The target is a beta family protein from Escherichia coli, possibly a single domain of it.

Target sequence: MKKFNYFPIMKTRDAELKAMSKLSSGVFDHIRPIYELTKSRKAKIAPDGDIHRRMLTIKDIQGERPFILDLTSNEKYINDQIRQLVDEKDGYYEWRYFINLYNHLNIIPMIH

The site is largely helical, taking in target residues between D50 and K59, D80 and Q84, and K89 and H104, with a mix of aromatic, aliphatic, polar and charged side chains. The binder is an antibody Fv, numbered sequentially along each chain.

Starting design: VH: EVQLVESGGGLVQPGGSLRLSCAASGFTFSHKFMVWVRQAPGKGLEWVAFISASGTTIYYADTMKGRFTISRDNSKNTLYLQMNSLRAEDTAVYYCTRGSIETIILDVWGQGTLVTVSS VL: DIQMTQSPSSLSASVGDRVTITCSASSSVDSVYWYQQKPGKSPKPWIYRTSNLESGVPSRFSGSGSGTDFTLTISSLQPEDFATYYCQHHEGLTATFGQGTKVEIK

Structure prediction before any mutation:
């Protein structure tokens, strides 16, 4: 019988994602991660960071396993992409598009 | 009726610039992500650039190397592609395309505008 | 960066034939998308997420596959099906097309 004993909450920063990538499959049987989505490190092709780079890393870690996805409120890690996702305009249109883009991942969206 | 109409193509010398426009009608333009796709004569389709509905998220194919700029004006229902430092290999038909928010497929395509880069 | 390789590059077939086109990814992908293009025309959306037909696509078309290998099948080829078919994968917001498969009259 599978039992989820722990719901670790983490920002999608490099160190936290690296730690998750080292966990064994047996550990994942007992946890359901809550990823607080943050911008990636700045680069030439993403000068304000890029949340889609973080999503690709989460995909590599989680595979088909379910996870909870939330958006960071910490100004240090927010970029314009995240601000658009939380924008209530037109019924969270950008958020709905984002979830459909990643519908191949087993995402449980956090609703506040 | 849903339409995308490209314009601004033509003959240009290597190193030159062109600005392509795409006029959208028959749908809420500001709710749709847009993509430029090109096709060299006798060749396959090549993804060029993406812009989100709000204009805040932009991606380019690596081969464009900062030479192309995608933009949109939601008040005018218009998508743009600024092409600089043009090369012979940029010769192609350029298609304006709309993405489906539900399925992500490129569900509406314009007729294309031909760009010829030749000495 | 995932490459999409279509096989064959071209094929000749007769009306009524069963036609199978393959699309192979250089590493595992979640799903593929298919487009149909007739000469002198813009591409049309055809199949989304591997197996779902776009509106207006005849039921003789089907898509299947997983991992690295995907197919588009036409169960009984019709005259209007002679076209070039492209597969596509997207990774996040970027995308890659296969080189295309041209279906010609035998």

All structures and shifts in binding described here are computed, not measured. Each trial modifies the incumbent, the best design so far.

## Trial 1

If you make heavy-chain T57D+I101G+I104V and light-chain R49I, predicted binding goes down. Neither the starting design nor this variant can be placed reliably on the target, so contacts cannot explain the loss.

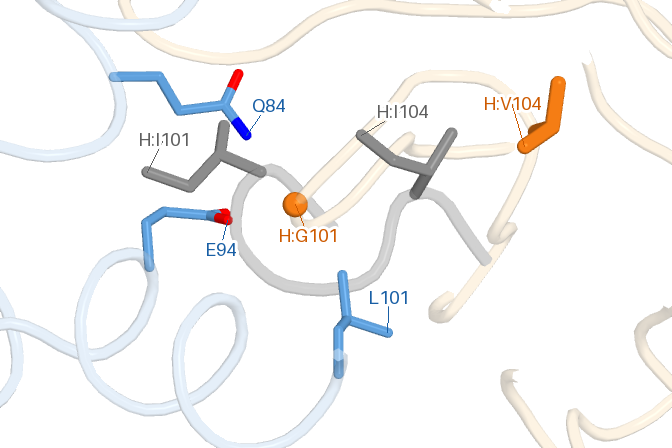
Heavy-chain I101G+I104V near target Q84, E94 and L101, with the old binder overlaid on the new pose (old side chains gray, new ones orange, target residues blue). Only one of the repeated predictions is pictured each time, with dashes for its possible hydrogen bonds; only those that persist from model to model count as bonds in the text.

## Trial 2

Carrying light-chain R49I+G92V, the binder is predicted to bind worse than the incumbent. Both changes add hydrophobic side chains, in CDR-L2 and CDR-L3, but the binding mode stays uncertain.

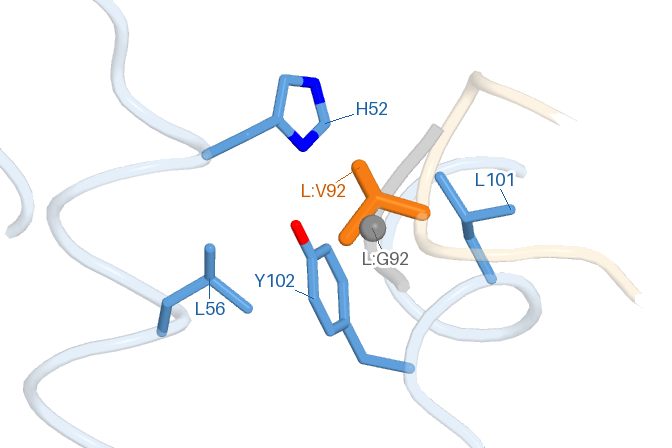
Light-chain G92V near target H52, L56, L101 and Y102.

## Trial 3

For heavy-chain I101L with light-chain D30Q+G92K+L93S, the computed call is worse. The light-chain loops become more positive, again without a pose dependable enough to interpret.

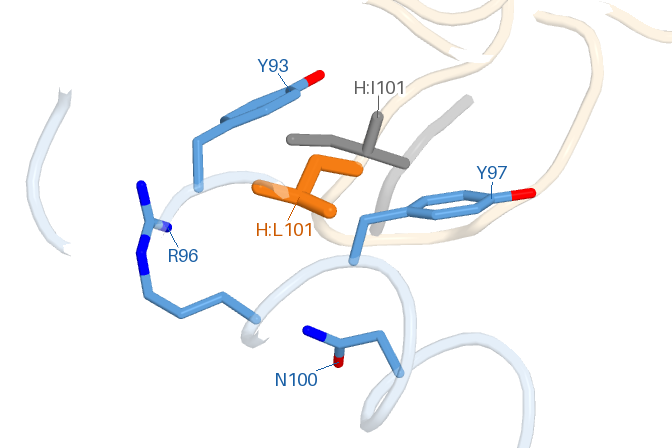
Heavy-chain I101L beside target Y93, R96, Y97 and N100.

## Trial 4

Make heavy-chain I104V and light-chain D30S+H90T+E91R, and modelled binding falls. The interface is still unresolved, and the starting design remains the incumbent.

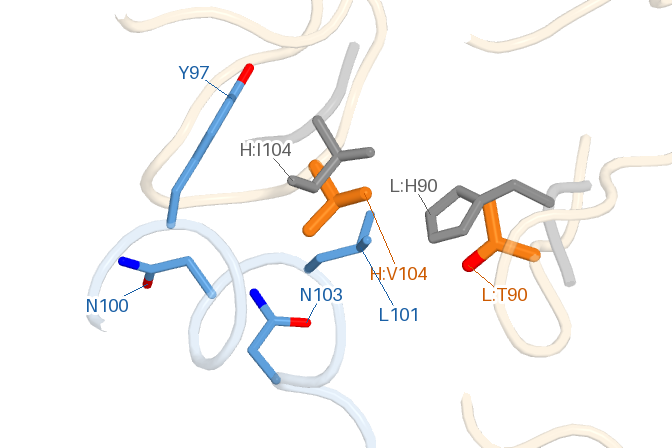
Heavy-chain I104V and light-chain H90T with target Y97, N100, L101 and N103.

## Trial 5

With heavy-chain G99N, the binder is expected to bind far better than the incumbent. A credible pose emerges, in which this CDR-H3 asparagine lies against target Y97 and forms a backbone hydrogen bond with it. Replacing glycine may both restrain the loop and give the tyrosine ring a surface to rest on. The change is carried forward.

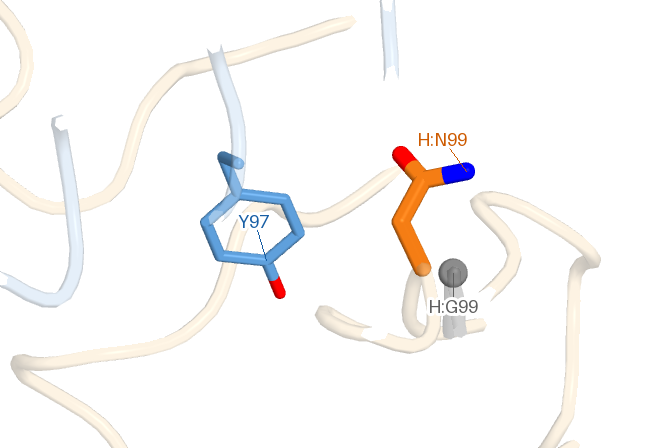
Heavy-chain G99N beside target Y97.

## Trial 6

The prediction for heavy-chain S100L is worse. Serine and leucine alike only graze target Y97, so the differences lie elsewhere. Heavy-chain F33 and N99 lose their backbone hydrogen bonds to Y97, and heavy-chain E102 loses its salt bridge to target R96. New contacts apparently fail to compensate: heavy-chain F50 against Y97, a different N99 hydrogen bond to it, and heavy-chain T56 against target Q84.

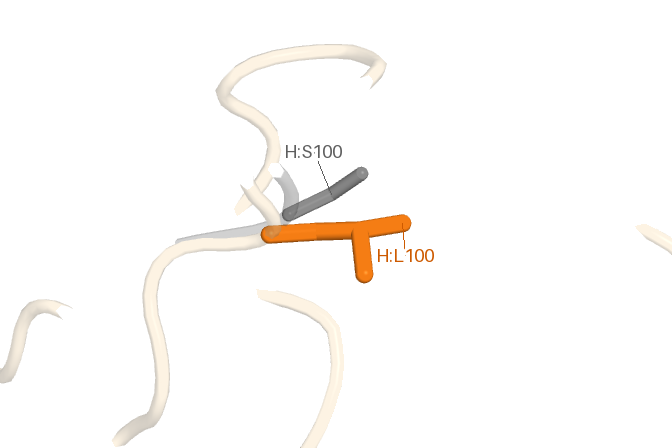
Heavy-chain S100L, with no target residue near enough to show.

## Trial 7

If you make heavy-chain S54D+T56A+T57S+S100M, predicted binding drops sharply. In the incumbent's CDR-H2, S54 meets target Q84, T56 meets target D80, and T57 hydrogen-bonds to target Q81. The variant has no trustworthy placement. An added carboxylate near an acidic part of the target could be responsible, but these changes cannot be separated.

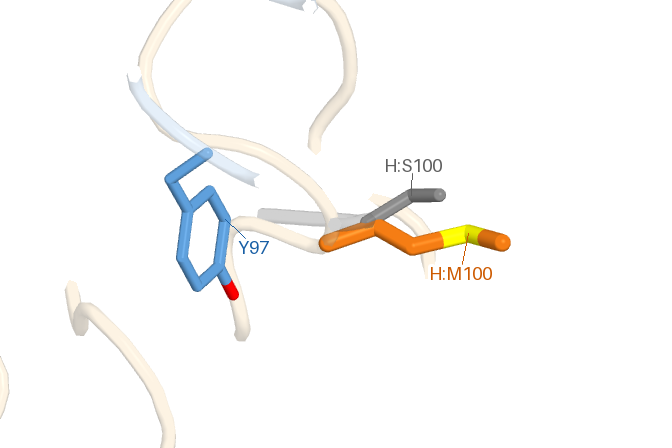
Heavy-chain S100M near target Y97, with the variant overlaid on the earlier design's pose.

## Trial 8

Carrying heavy-chain F33Y+T57V, the binder is predicted to bind far worse, and its pose becomes uncertain. In the incumbent, F33 of CDR-H1 sits against target E94 and Y97. Tyrosine adds a hydroxyl that may not fit there, while valine removes the hydroxyl that T57 offers target Q81. Either could account for the loss.

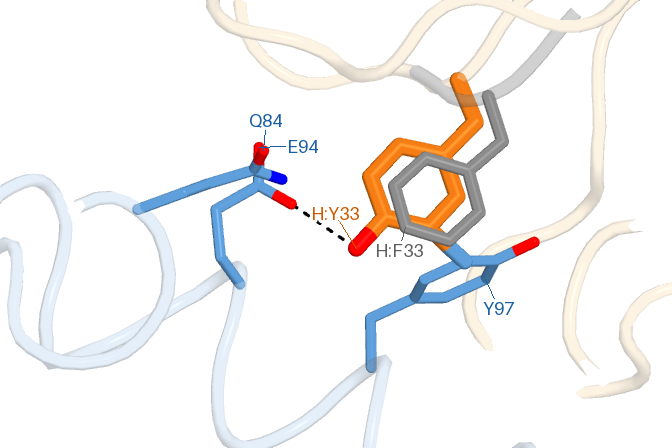
Heavy-chain F33Y among target Q84, E94 and Y97.

## Trial 9

For heavy-chain T57N, the computed call is worse. Asparagine keeps the hydrogen bond to target Q81 and adds packing, so local contacts do not explain the result. Around target Y97, heavy-chain F50 and I104 gain contact and N99 gains a hydrogen bond, while the backbone bonds from F33 and N99 disappear, much as in trial 6.

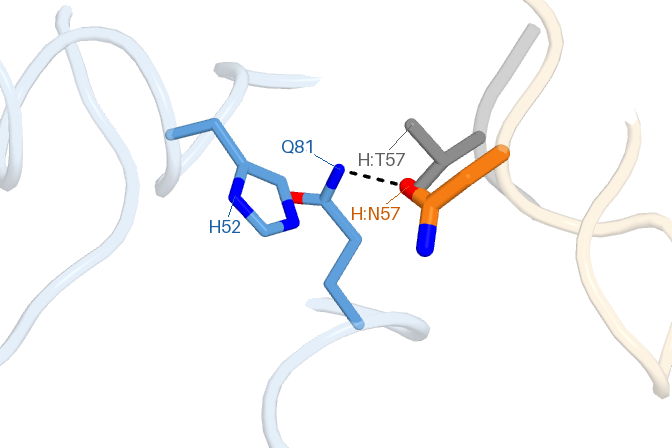
Heavy-chain T57N with target H52 and Q81.

## Trial 10

Make heavy-chain A53H+I104Y, and expected binding falls steeply. The incumbent's A53 rests on target Y93, and its I104 on target N100 and L101. With rings at both positions, the binder has no reliable pose. Crowding at one or both is a plausible cause.

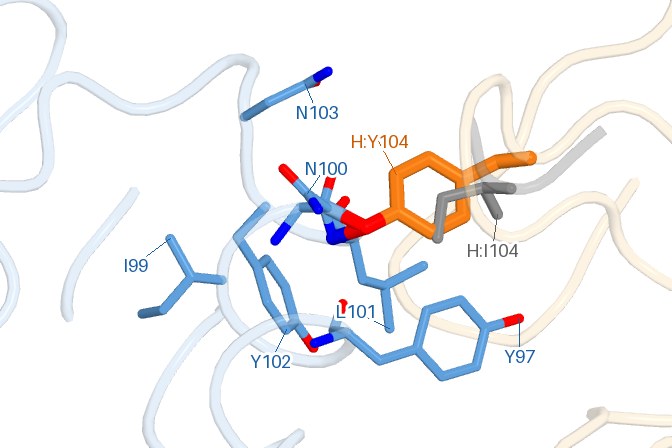
Heavy-chain I104Y beside target Y97 and I99 through N103.

## Trial 11

With heavy-chain K32L and light-chain G92K, the binder is predicted to bind much like the incumbent. Heavy-chain position 32 only brushes target Y97 with either side chain. Light-chain G92 skims target L56, L101 and Y102, and the lysine skims L56 alone. Both positions look peripheral, and neither change is kept.

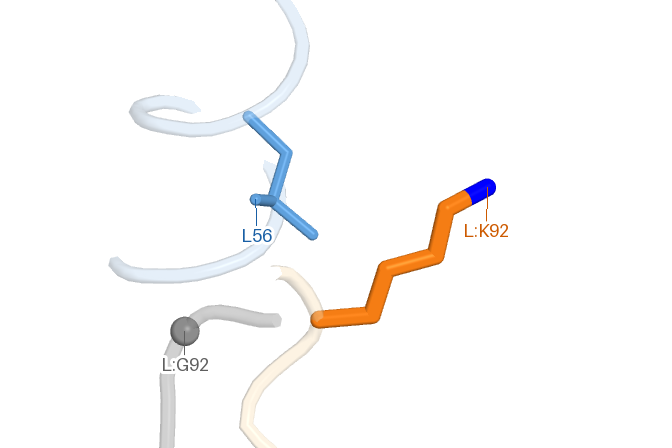
Light-chain G92K near target L56, with the old binder overlaid on the new pose.

## Trial 12

The prediction for heavy-chain F33P+T56V+S100L+I104V is better, and this becomes the incumbent. Where T56 meets only target D80, valine also reaches Q81 and Q84, perhaps because a methyl in place of the hydroxyl suits their aliphatic portions. V104 keeps target N100 and L101 and adds Y97. P33 stays against Y97 but gives up the backbone hydrogen bond and the contact with target E94, while L100 remains marginal.

Heavy-chain F50 and light-chain L93 also close in on Y97, and heavy-chain N99 trades its backbone bond for another hydrogen bond to that residue. No single change can be credited, and S100L alone is unfavorable in trial 6.

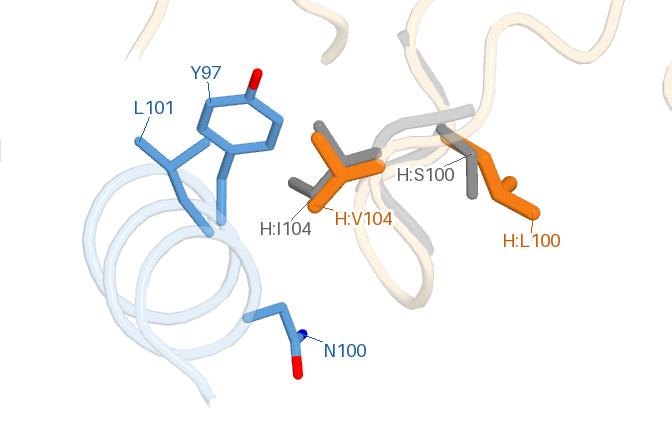
Heavy-chain S100L+I104V with target Y97, N100 and L101.

## Trial 13

If you make heavy-chain V56M and light-chain D30K, modelled binding goes down. Methionine retains target D80 but loses Q81 and Q84, suggesting that a compact, branched side chain fits better. In CDR-L1, lysine still touches target H104 but lacks the aspartate's hydrogen bond. Either loss may outweigh the gains: a backbone hydrogen bond between heavy-chain E102 and target N100, and packing of light-chain H90 and E91 against target L101 and K59, respectively.

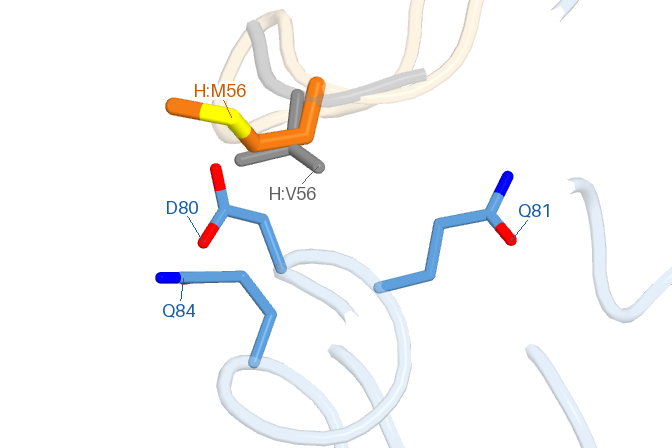
Heavy-chain V56M beside target D80, Q81 and Q84.

## Trial 14

Carrying heavy-chain K32N+A53G+L100S and light-chain T94V, the binder is expected to bind about as well as the incumbent, which stays. Heavy-chain position 32 and light-chain position 94 make no lasting contact before or after, and heavy-chain position 100 still only grazes target Y97. G53 gives up the packing against target Y93, while heavy-chain E102 gains a backbone hydrogen bond with target N100.

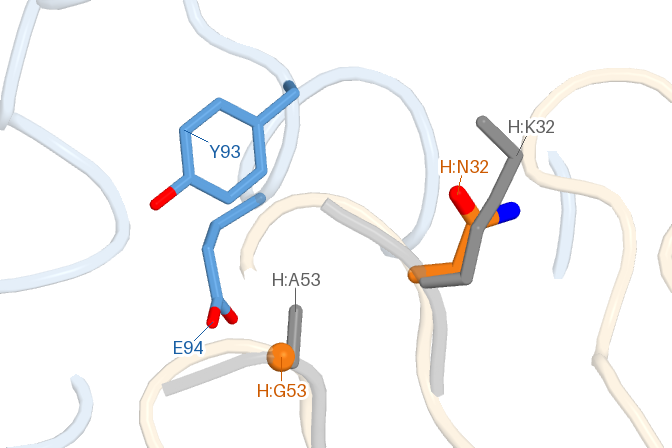
Heavy-chain K32N+A53G near target Y93 and E94.

## Trial 15

For heavy-chain A53G alone, the computed call is no real difference. Removing the methyl that rests on target Y93 leaves only glancing contact with Y93 and E94, so that methyl appears to contribute little. The incumbent stands.

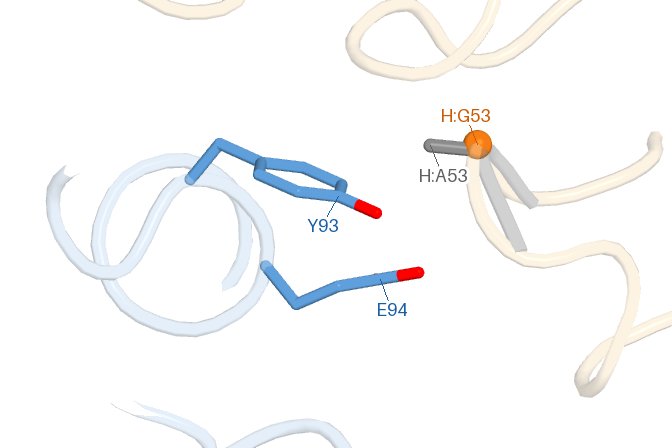
Heavy-chain A53G beside target Y93 and E94.

## Trial 16

Make heavy-chain H31F+A53G, and predicted binding goes up. In CDR-H1, phenylalanine forfeits the histidine's hydrogen bond to target D90, but keeps the packing against D90 and Y93 and extends it to K89. Heavy-chain S52 also gains a hydrogen bond to target E94. Since A53G alone is neutral, H31F appears to make the difference, at least alongside glycine. Its larger, nonpolar ring may better cover the target's tyrosine and the hydrocarbon stem of its lysine. Both changes are kept.

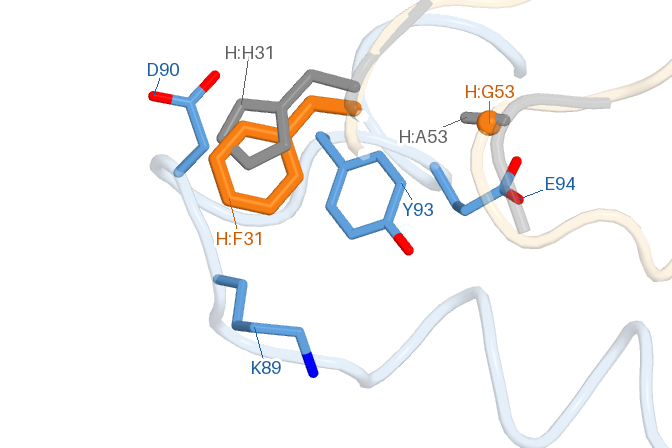
Heavy-chain H31F+A53G with target K89, D90, Y93 and E94.

## Trial 17

With heavy-chain V104I, the binder is predicted to bind like the incumbent. Both side chains contact target Y97, N100 and L101, so the extra carbon seems tolerated without benefit. This also makes I104V a less likely source of the gain in trial 12. Valine stays.

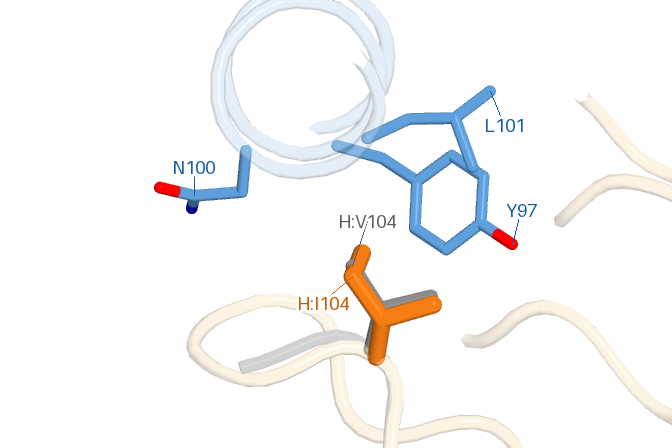
Heavy-chain V104I beside target Y97, N100 and L101.

## The resulting design

The best design is that of trial 16, carrying heavy-chain H31F+F33P+A53G+T56V+G99N+S100L+I104V with the light chain unchanged. It is predicted to bind far better than the start, with moderate confidence in the modelled interface.

Final design: VH: EVQLVESGGGLVQPGGSLRLSCAASGFTFSFKPMVWVRQAPGKGLEWVAFISGSGVTIYYADTMKGRFTISRDNSKNTLYLQMNSLRAEDTAVYYCTRNLIETVILDVWGQGTLVTVSS VL: DIQMTQSPSSLSASVGDRVTITCSASSSVDSVYWYQQKPGKSPKPWIYRTSNLESGVPSRFSGSGSGTDFTLTISSLQPEDFATYYCQHHEGLTATFGQGTKVEIK

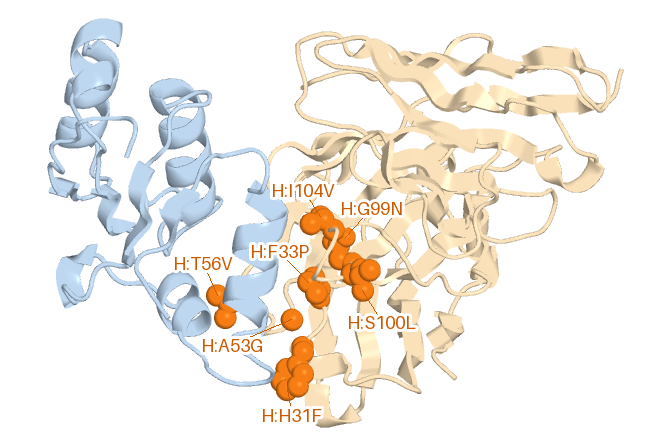
The whole final complex, with the target pale blue, the binder pale orange and side chains that differ from the start as orange spheres.

## What the target wants

The predictions favor a binder that surrounds target Y97. Asparagine at heavy-chain position 99 has the clearest support, joined around the ring by heavy-chain P33, F50 and I101, valine or isoleucine at heavy-chain 104, and light-chain L93. They also favor phenylalanine at heavy-chain 31, against target K89, D90 and Y93, and threonine over asparagine at heavy-chain 57, facing target Q81. Compact valine appears to suit heavy-chain 56, though that evidence comes from combined changes.

Polar contacts complete the modelled interface, none tested in isolation. Heavy-chain S52 and S54 hydrogen-bond to target E94, and heavy-chain Y59 to target D50. Light-chain D30 bonds to target H104, and light-chain R49 to the backbone of target N100. Salt bridges link heavy-chain E102 to target R96 and light-chain E91 to target K59.

Changes at heavy-chain 32 and light-chain 92 and 94 show no predicted benefit, and leucine at heavy-chain 100 is unfavorable when introduced alone. The losing combinations argue, without isolating a cause, against rings at heavy-chain 53 and 104, aspartate at 54, methionine at 56, tyrosine at 33 paired with valine at 57, and a charge reversal at light-chain 30.